Scientist: The target is the DUF4873 domain-containing protein from Catenuloplanes: MGTYIGNATLFAADGTAQTVKHTSIRTRRDTDTGVVTWTGTVDLSDGEIADLLLPSGEGTLRLPDGAEAAVRFTPGGAFTGTAVSA

The starting nanobody, numbered sequentially along its chain, is: QLQLVETGGGLVKPGGSLRLSCVVSGFSISTAYMAWVRQAPGKELEWVSSITGDNGDTYYEDSVKGRFTISTDNAKNTLYLQMSSLKPEDTAVYYCARTSTDSEGEIDEHWGQGTQVTVSS

Colleague: Every structure and effect on binding here is computed rather than measured.

Scientist: What does G105M, in the binder's CDR3 loop, do?

Colleague: The starting nanobody has no reliable placement on the target, so no contacts can be assigned to G105 or any other residue. The design scores below this parent sequence. It has no dependable placement either, so contacts cannot explain the drop.

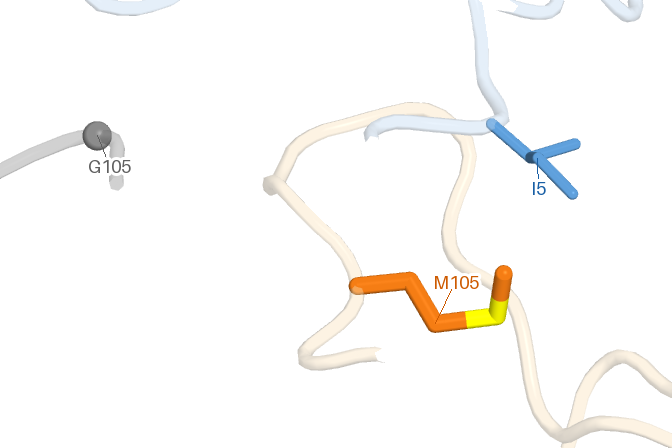
G105M near target I5, with the old binder laid onto the new pose, the old side chain in gray, the new in orange and target residues in blue. Throughout, dashed lines are the polar contacts of just the one model drawn; some don't hold up in repeat predictions, and the text doesn't count them.

Scientist: And G105N, with a small polar side chain?

Colleague: Predicted binding is reduced. Asparagine can make hydrogen bonds through its amide, but the model is too uncertain to name a partner.

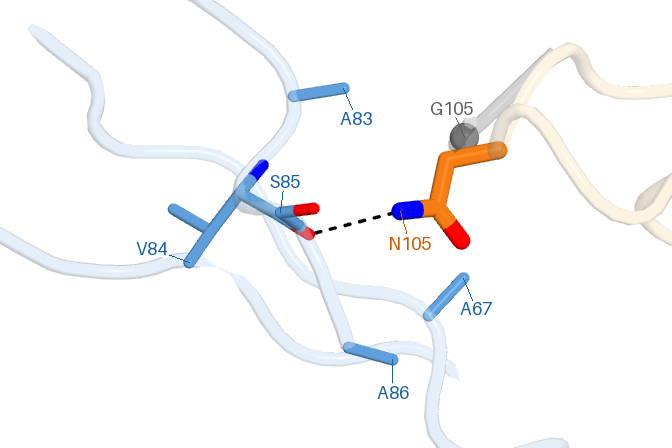
G105N with target A67 and A83 through A86.

Scientist: How does I107F, further along CDR3, fare?

Colleague: What the isoleucine touches is unresolved. Exchanging it for an aromatic ring is predicted to be damaging, and the complex stays uncertain. Hydrophobic character alone may not be enough here.

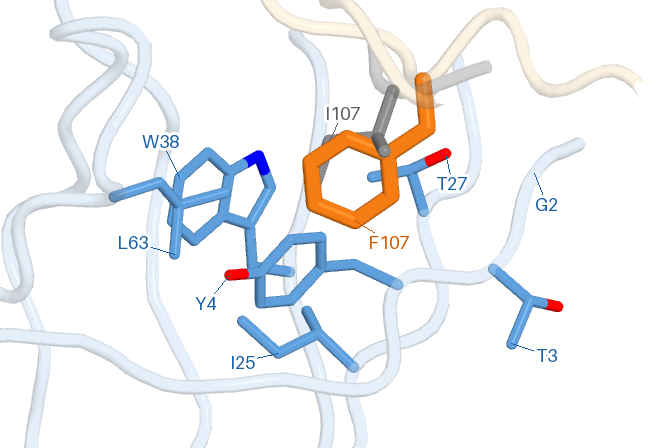
I107F with target residues including Y4, I25, T27 and W38.

Scientist: What about I107T, which keeps the branching but adds a hydroxyl?

Colleague: It scores below the parent sequence, without a clear binding mode. Since both a larger and a smaller, more polar residue lose ground, isoleucine's particular shape may matter.

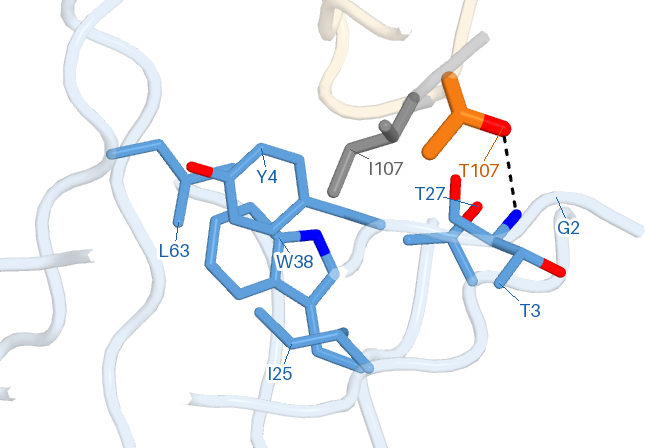
I107T with target residues including Y4, I25, T27 and L63.

Scientist: T101R and E109K put two basic residues into CDR3. What happens?

Colleague: Neither original residue has a known partner. Together the mutations reduce predicted binding, and the nanobody's position remains unsettled. The loop becomes considerably more positive, but the loss cannot be assigned to either mutation.

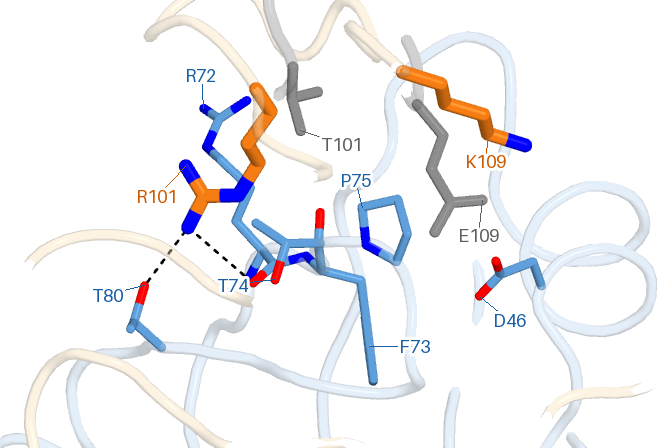
T101R and E109K with target D46, R72, F73 and T74, the old binder laid onto the new pose.

Scientist: What does an aromatic residue do in place of the glycine, as in G105Y?

Colleague: That design scores below the parent sequence. Tyrosine offers a broad packing surface, but no trustworthy interface forms around it.

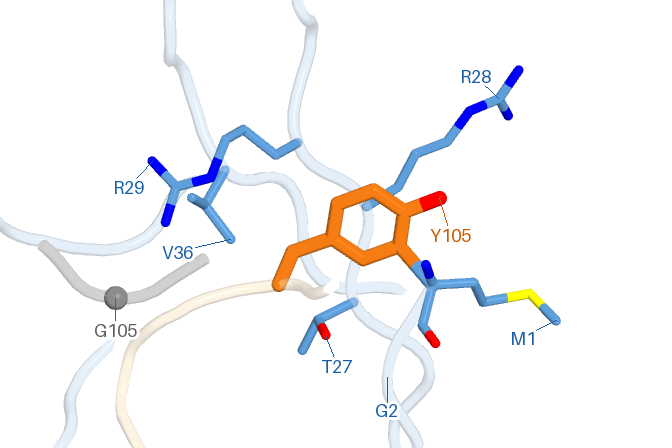
G105Y with target M1, G2, R28 and R29, the old binder superimposed on the new pose.

Scientist: How about T101N with S103Y, both in CDR3?

Colleague: These replace two small hydroxyl-bearing residues whose contacts are unknown. The pair is predicted to be damaging. With the binding geometry still in doubt, neither the amide nor the ring can be singled out.

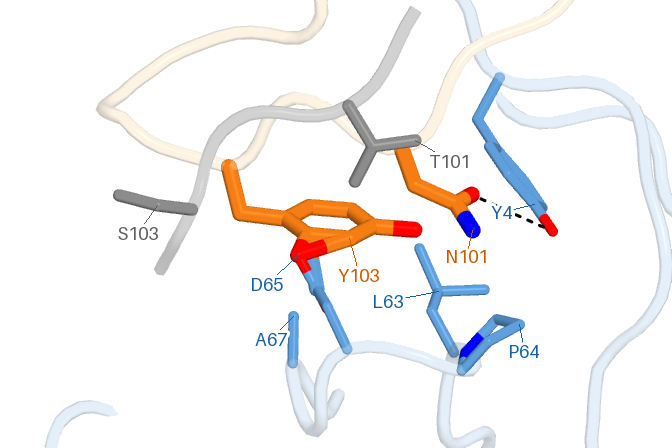
T101N and S103Y with target Y4, P64 and D65, the old binder laid onto the new pose.

Scientist: In CDR2, what is the effect of S50L?

Colleague: The serine has no assignable contact, and predicted binding is reduced with leucine. The mutation trades a hydroxyl for hydrophobic bulk, but there is no reliable complex to show why that costs anything.

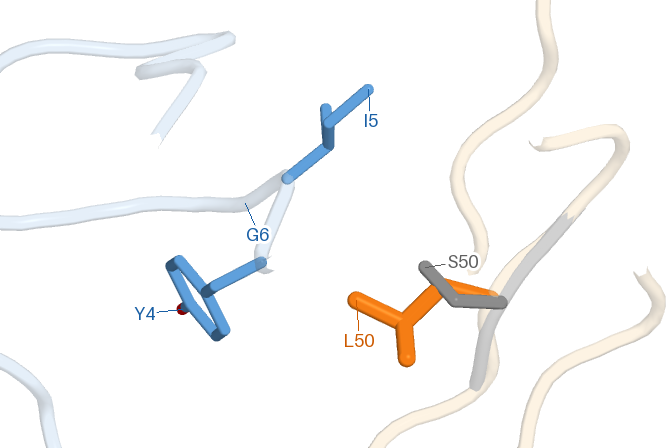
S50L with target Y4, I5 and G6, the old binder overlaid on the new pose.

Scientist: And the CDR3 pair T99I and E104D?

Colleague: Neither old side chain can be located against the target. Predicted binding is essentially unchanged, and the placement is still unclear. Position 99 becomes more hydrophobic and the acid at 104 shorter, with effects that could be small or could cancel. The parent sequence stays.

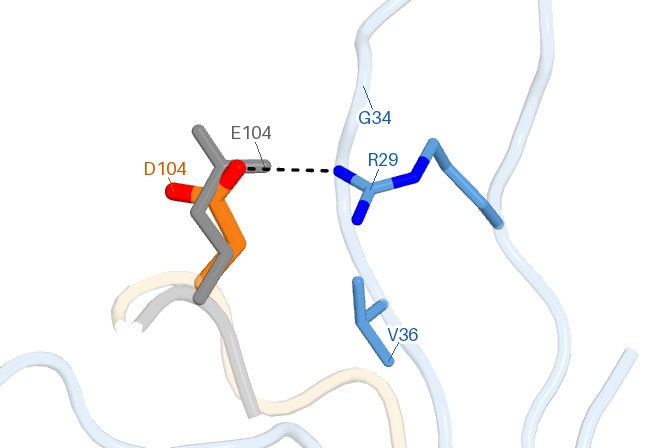
E104D with target R29, G34 and V36.

Scientist: What comes of S103P with E109N, in the same loop?

Colleague: The serine and glutamate have no established partners, and replacing them is predicted to be tolerated. Proline restricts the backbone and asparagine removes a charge, yet no definite interface emerges. The design scores about level with the parent sequence and is not carried forward.

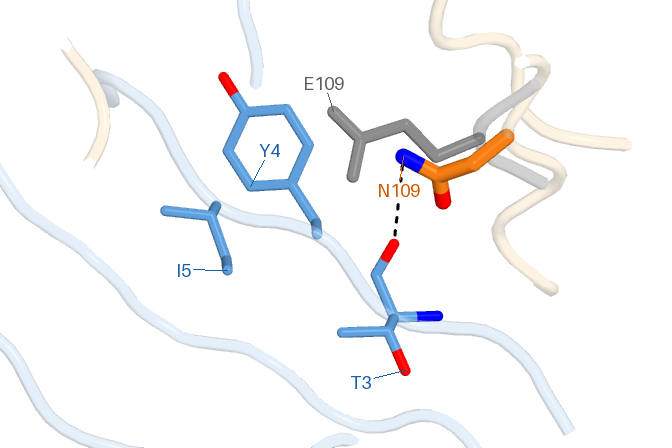
E109N with target T3, Y4 and I5.

Scientist: What if the CDR2 serine becomes a long basic residue, S50K?

Colleague: The design scores below the parent sequence and has no credible placement. Leucine and lysine differ in chemistry but are both larger than serine, so space here may be limited.

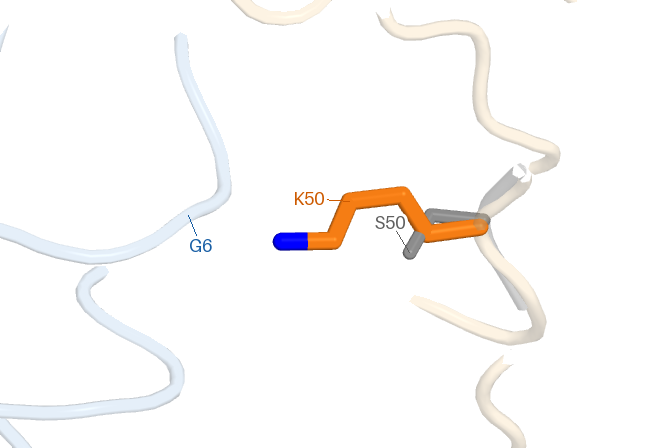
S50K with target G6, the old binder laid onto the new pose.

Scientist: How do Y33L in CDR1 and I107S in CDR3 do together?

Colleague: Contacts are undetermined for both original residues. The combination is predicted to be damaging, and the complex remains unresolved. It removes an aromatic ring and a branched hydrophobic group at once, and either could matter.

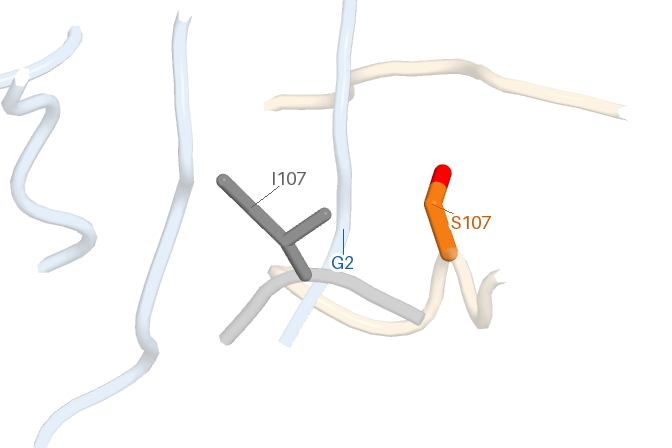
I107S with target G2, the old binder superimposed on the new pose.

Scientist: What about a positive charge in CDR3 through G105K?

Colleague: Predicted binding is reduced, with no reliable contacts for the lysine. Methionine, asparagine, tyrosine and lysine all do worse than glycine, which suggests that the loop needs its small size or backbone freedom.

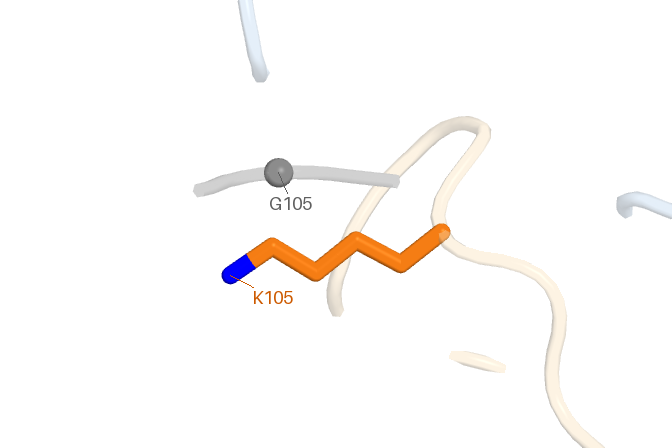
G105K with the old binder laid onto the new pose and no target residue close enough to draw.

Scientist: And the CDR3 neighbors E106T and I107S?

Colleague: Neither starts with a defined contact. The design scores below the parent sequence and is still not convincingly placed. That fits the other losses on replacing I107, although E106T may contribute.

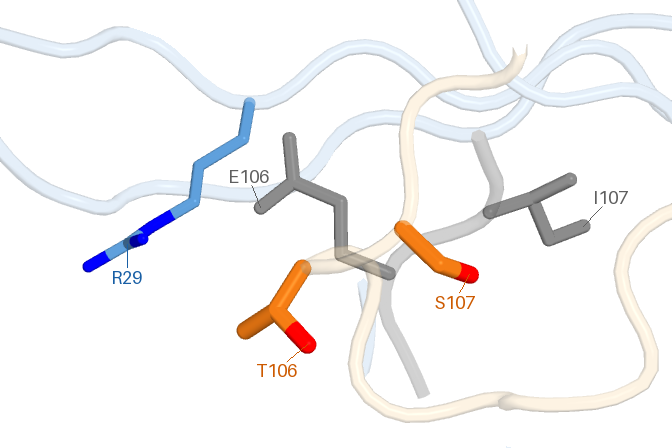
E106T and I107S with target R29, the old binder overlaid on the new pose.

Scientist: What does S103W, a large aromatic in CDR3, do?

Colleague: The serine's surroundings are uncertain, and tryptophan is predicted to be damaging. No dependable interface appears. The design with tyrosine here also lost ground, while the one with proline held level, so bulk may be unwelcome, though both carried a second mutation.

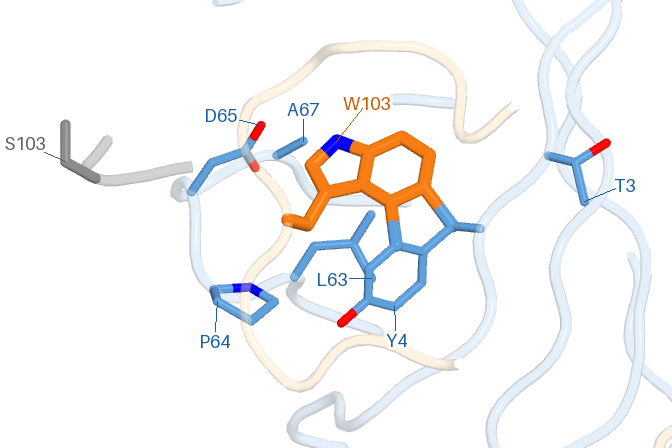
S103W with target Y4, L63, P64 and D65, the old binder laid onto the new pose.

Scientist: What does T99F, another aromatic in CDR3, do?

Colleague: The threonine has no assignable contacts. Predicted binding is greatly improved, and this design becomes the parent sequence. The nanobody now takes a defined position, with F99 resting against T3 and Y4 on a target strand. The broad, flat ring probably covers that stretch well enough to anchor the loop. T99I brought no gain when paired with E104D, hinting that size or ring shape matters beyond hydrophobicity.

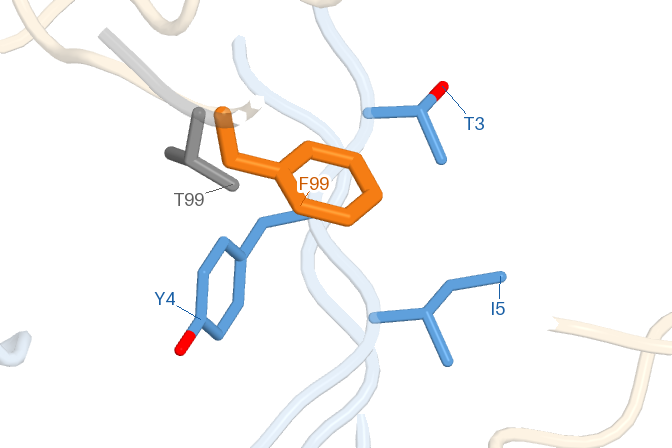
T99F with target T3, Y4 and I5.

Scientist: With F99 in place, how does I107E in CDR3 fare?

Colleague: I107 lies against target G2, T3, Y4, I25 and T27, and its backbone hydrogen bonds to T27. The design scores far below the parent sequence, and the defined placement is lost. Glutamate would probably bury a charge where isoleucine supplies nonpolar packing. A snug, mostly nonpolar fit would also account for the earlier losses with phenylalanine and threonine. I107 stays.

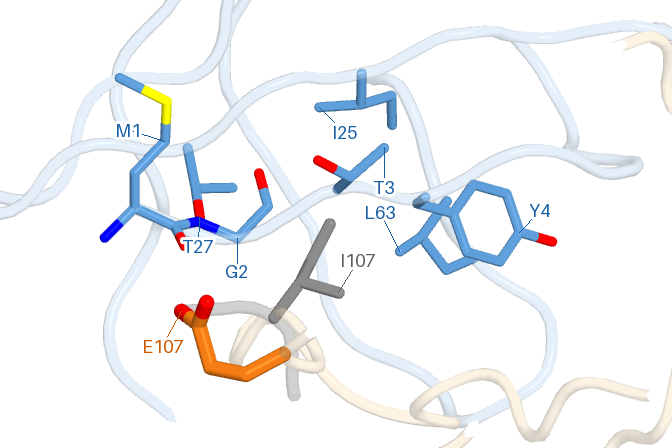
I107E laid onto the earlier design's pose, with target residues including T3, Y4, I25 and T27.

Scientist: What about E106Y with E109D, also in CDR3?

Colleague: E106 hydrogen bonds to the backbone of target M1. E109 sits against target G2 and T3 and hydrogen bonds to the T3 backbone. The pair is predicted to be advantageous, and both mutations enter the parent sequence.

Y106 hydrogen bonds to the backbone of target M1 and G2, and lies against those residues as well as T27, R28, R29 and V36. The shorter D109 keeps both interactions with T3 but no longer reaches G2. Elsewhere, binder W47 gains contact with target N7, while binder Y33 loses its hydrogen bond to the N7 backbone. Binder T101 and I107 stop packing against target D65 and G2, respectively.

Tyrosine plausibly helps by spanning the target's N-terminus and nearby strands while still hydrogen bonding. However, neither mutation appears alone, so the gain belongs to the pair.

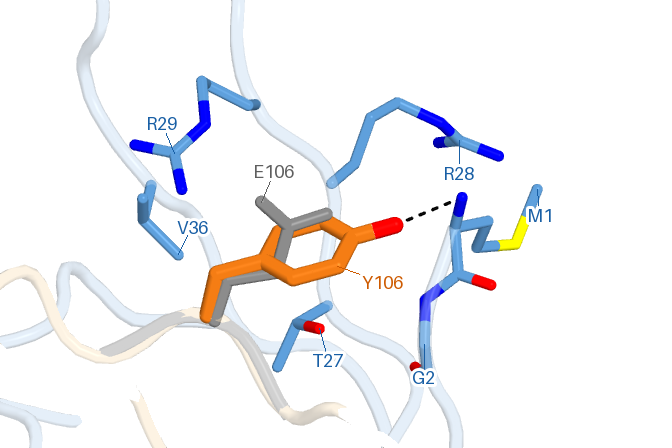
E106Y with target M1, G2, T27, R28, R29 and V36.

Scientist: And T52N, in CDR2?

Colleague: T52 only grazes P64 in a target loop. The design scores above the parent sequence, so N52 is kept. Asparagine makes similarly marginal contact with P64, and binder Y33 loses both its hydrogen bond and its packing with target Y4. These contacts do not explain the gain.

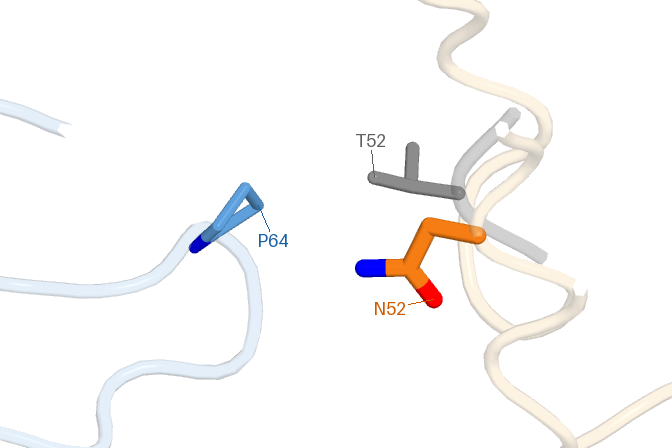
T52N with target P64.

Scientist: Which design is best overall?

Colleague: The one carrying T52N, T99F, E106Y and E109D. It scores far above the starting nanobody, although confidence in its modelled interface is only moderate. Its sequence is: QLQLVETGGGLVKPGGSLRLSCVVSGFSISTAYMAWVRQAPGKELEWVSSINGDNGDTYYEDSVKGRFTISTDNAKNTLYLQMSSLKPEDTAVYYCARFSTDSEGYIDDHWGQGTQVTVSS

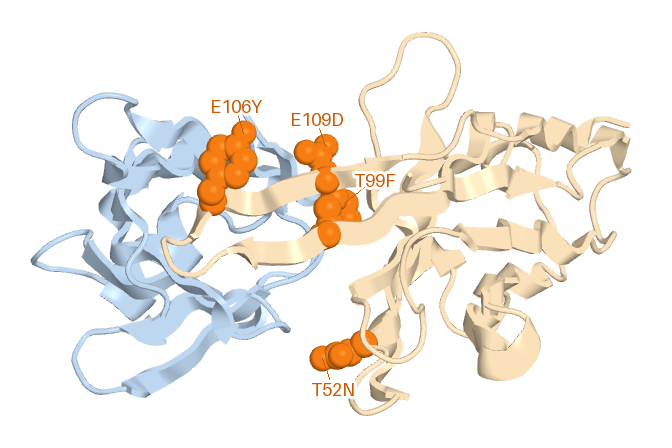
The final complex, with the target in pale blue, the binder in pale orange and side chains that differ from the start as orange spheres.

Scientist: So what does this target want from a binder?

Colleague: The predictions favor a CDR3 that covers the target's strands around T3, Y4 and T27. The clearest preferences are phenylalanine at binder position 99, against target T3 and Y4, and isoleucine at 107, against Y4 and T27. Tyrosine at 106 and aspartate at 109 are favored as a pair, both hydrogen bonding to the target's N-terminal backbone. Asparagine is preferred to threonine at 52 for no evident structural reason.

Polar contacts accompany that packing. Binder D102 and E104 form salt bridges with target R29, binder T101 hydrogen bonds to target D65, and the backbone of binder G105 hydrogen bonds to target W38.

The modelled interface also extends beyond CDR3. Framework residues L45, W47 and W111 gather around target I5, binder Y33 and Y59 meet target P64, and binder D62 pairs with target K21. These suggest keeping hydrophobic, aromatic and acidic side chains at those respective sites, though no single mutation tests them.

The predictions argue most strongly against burying an acid at 107. They also disfavor replacing G105, putting leucine or lysine at 50 or tryptophan at 103, and making 101 and 109 basic together. Those cautions are less secure, because they come from designs with no reliable placement on the target.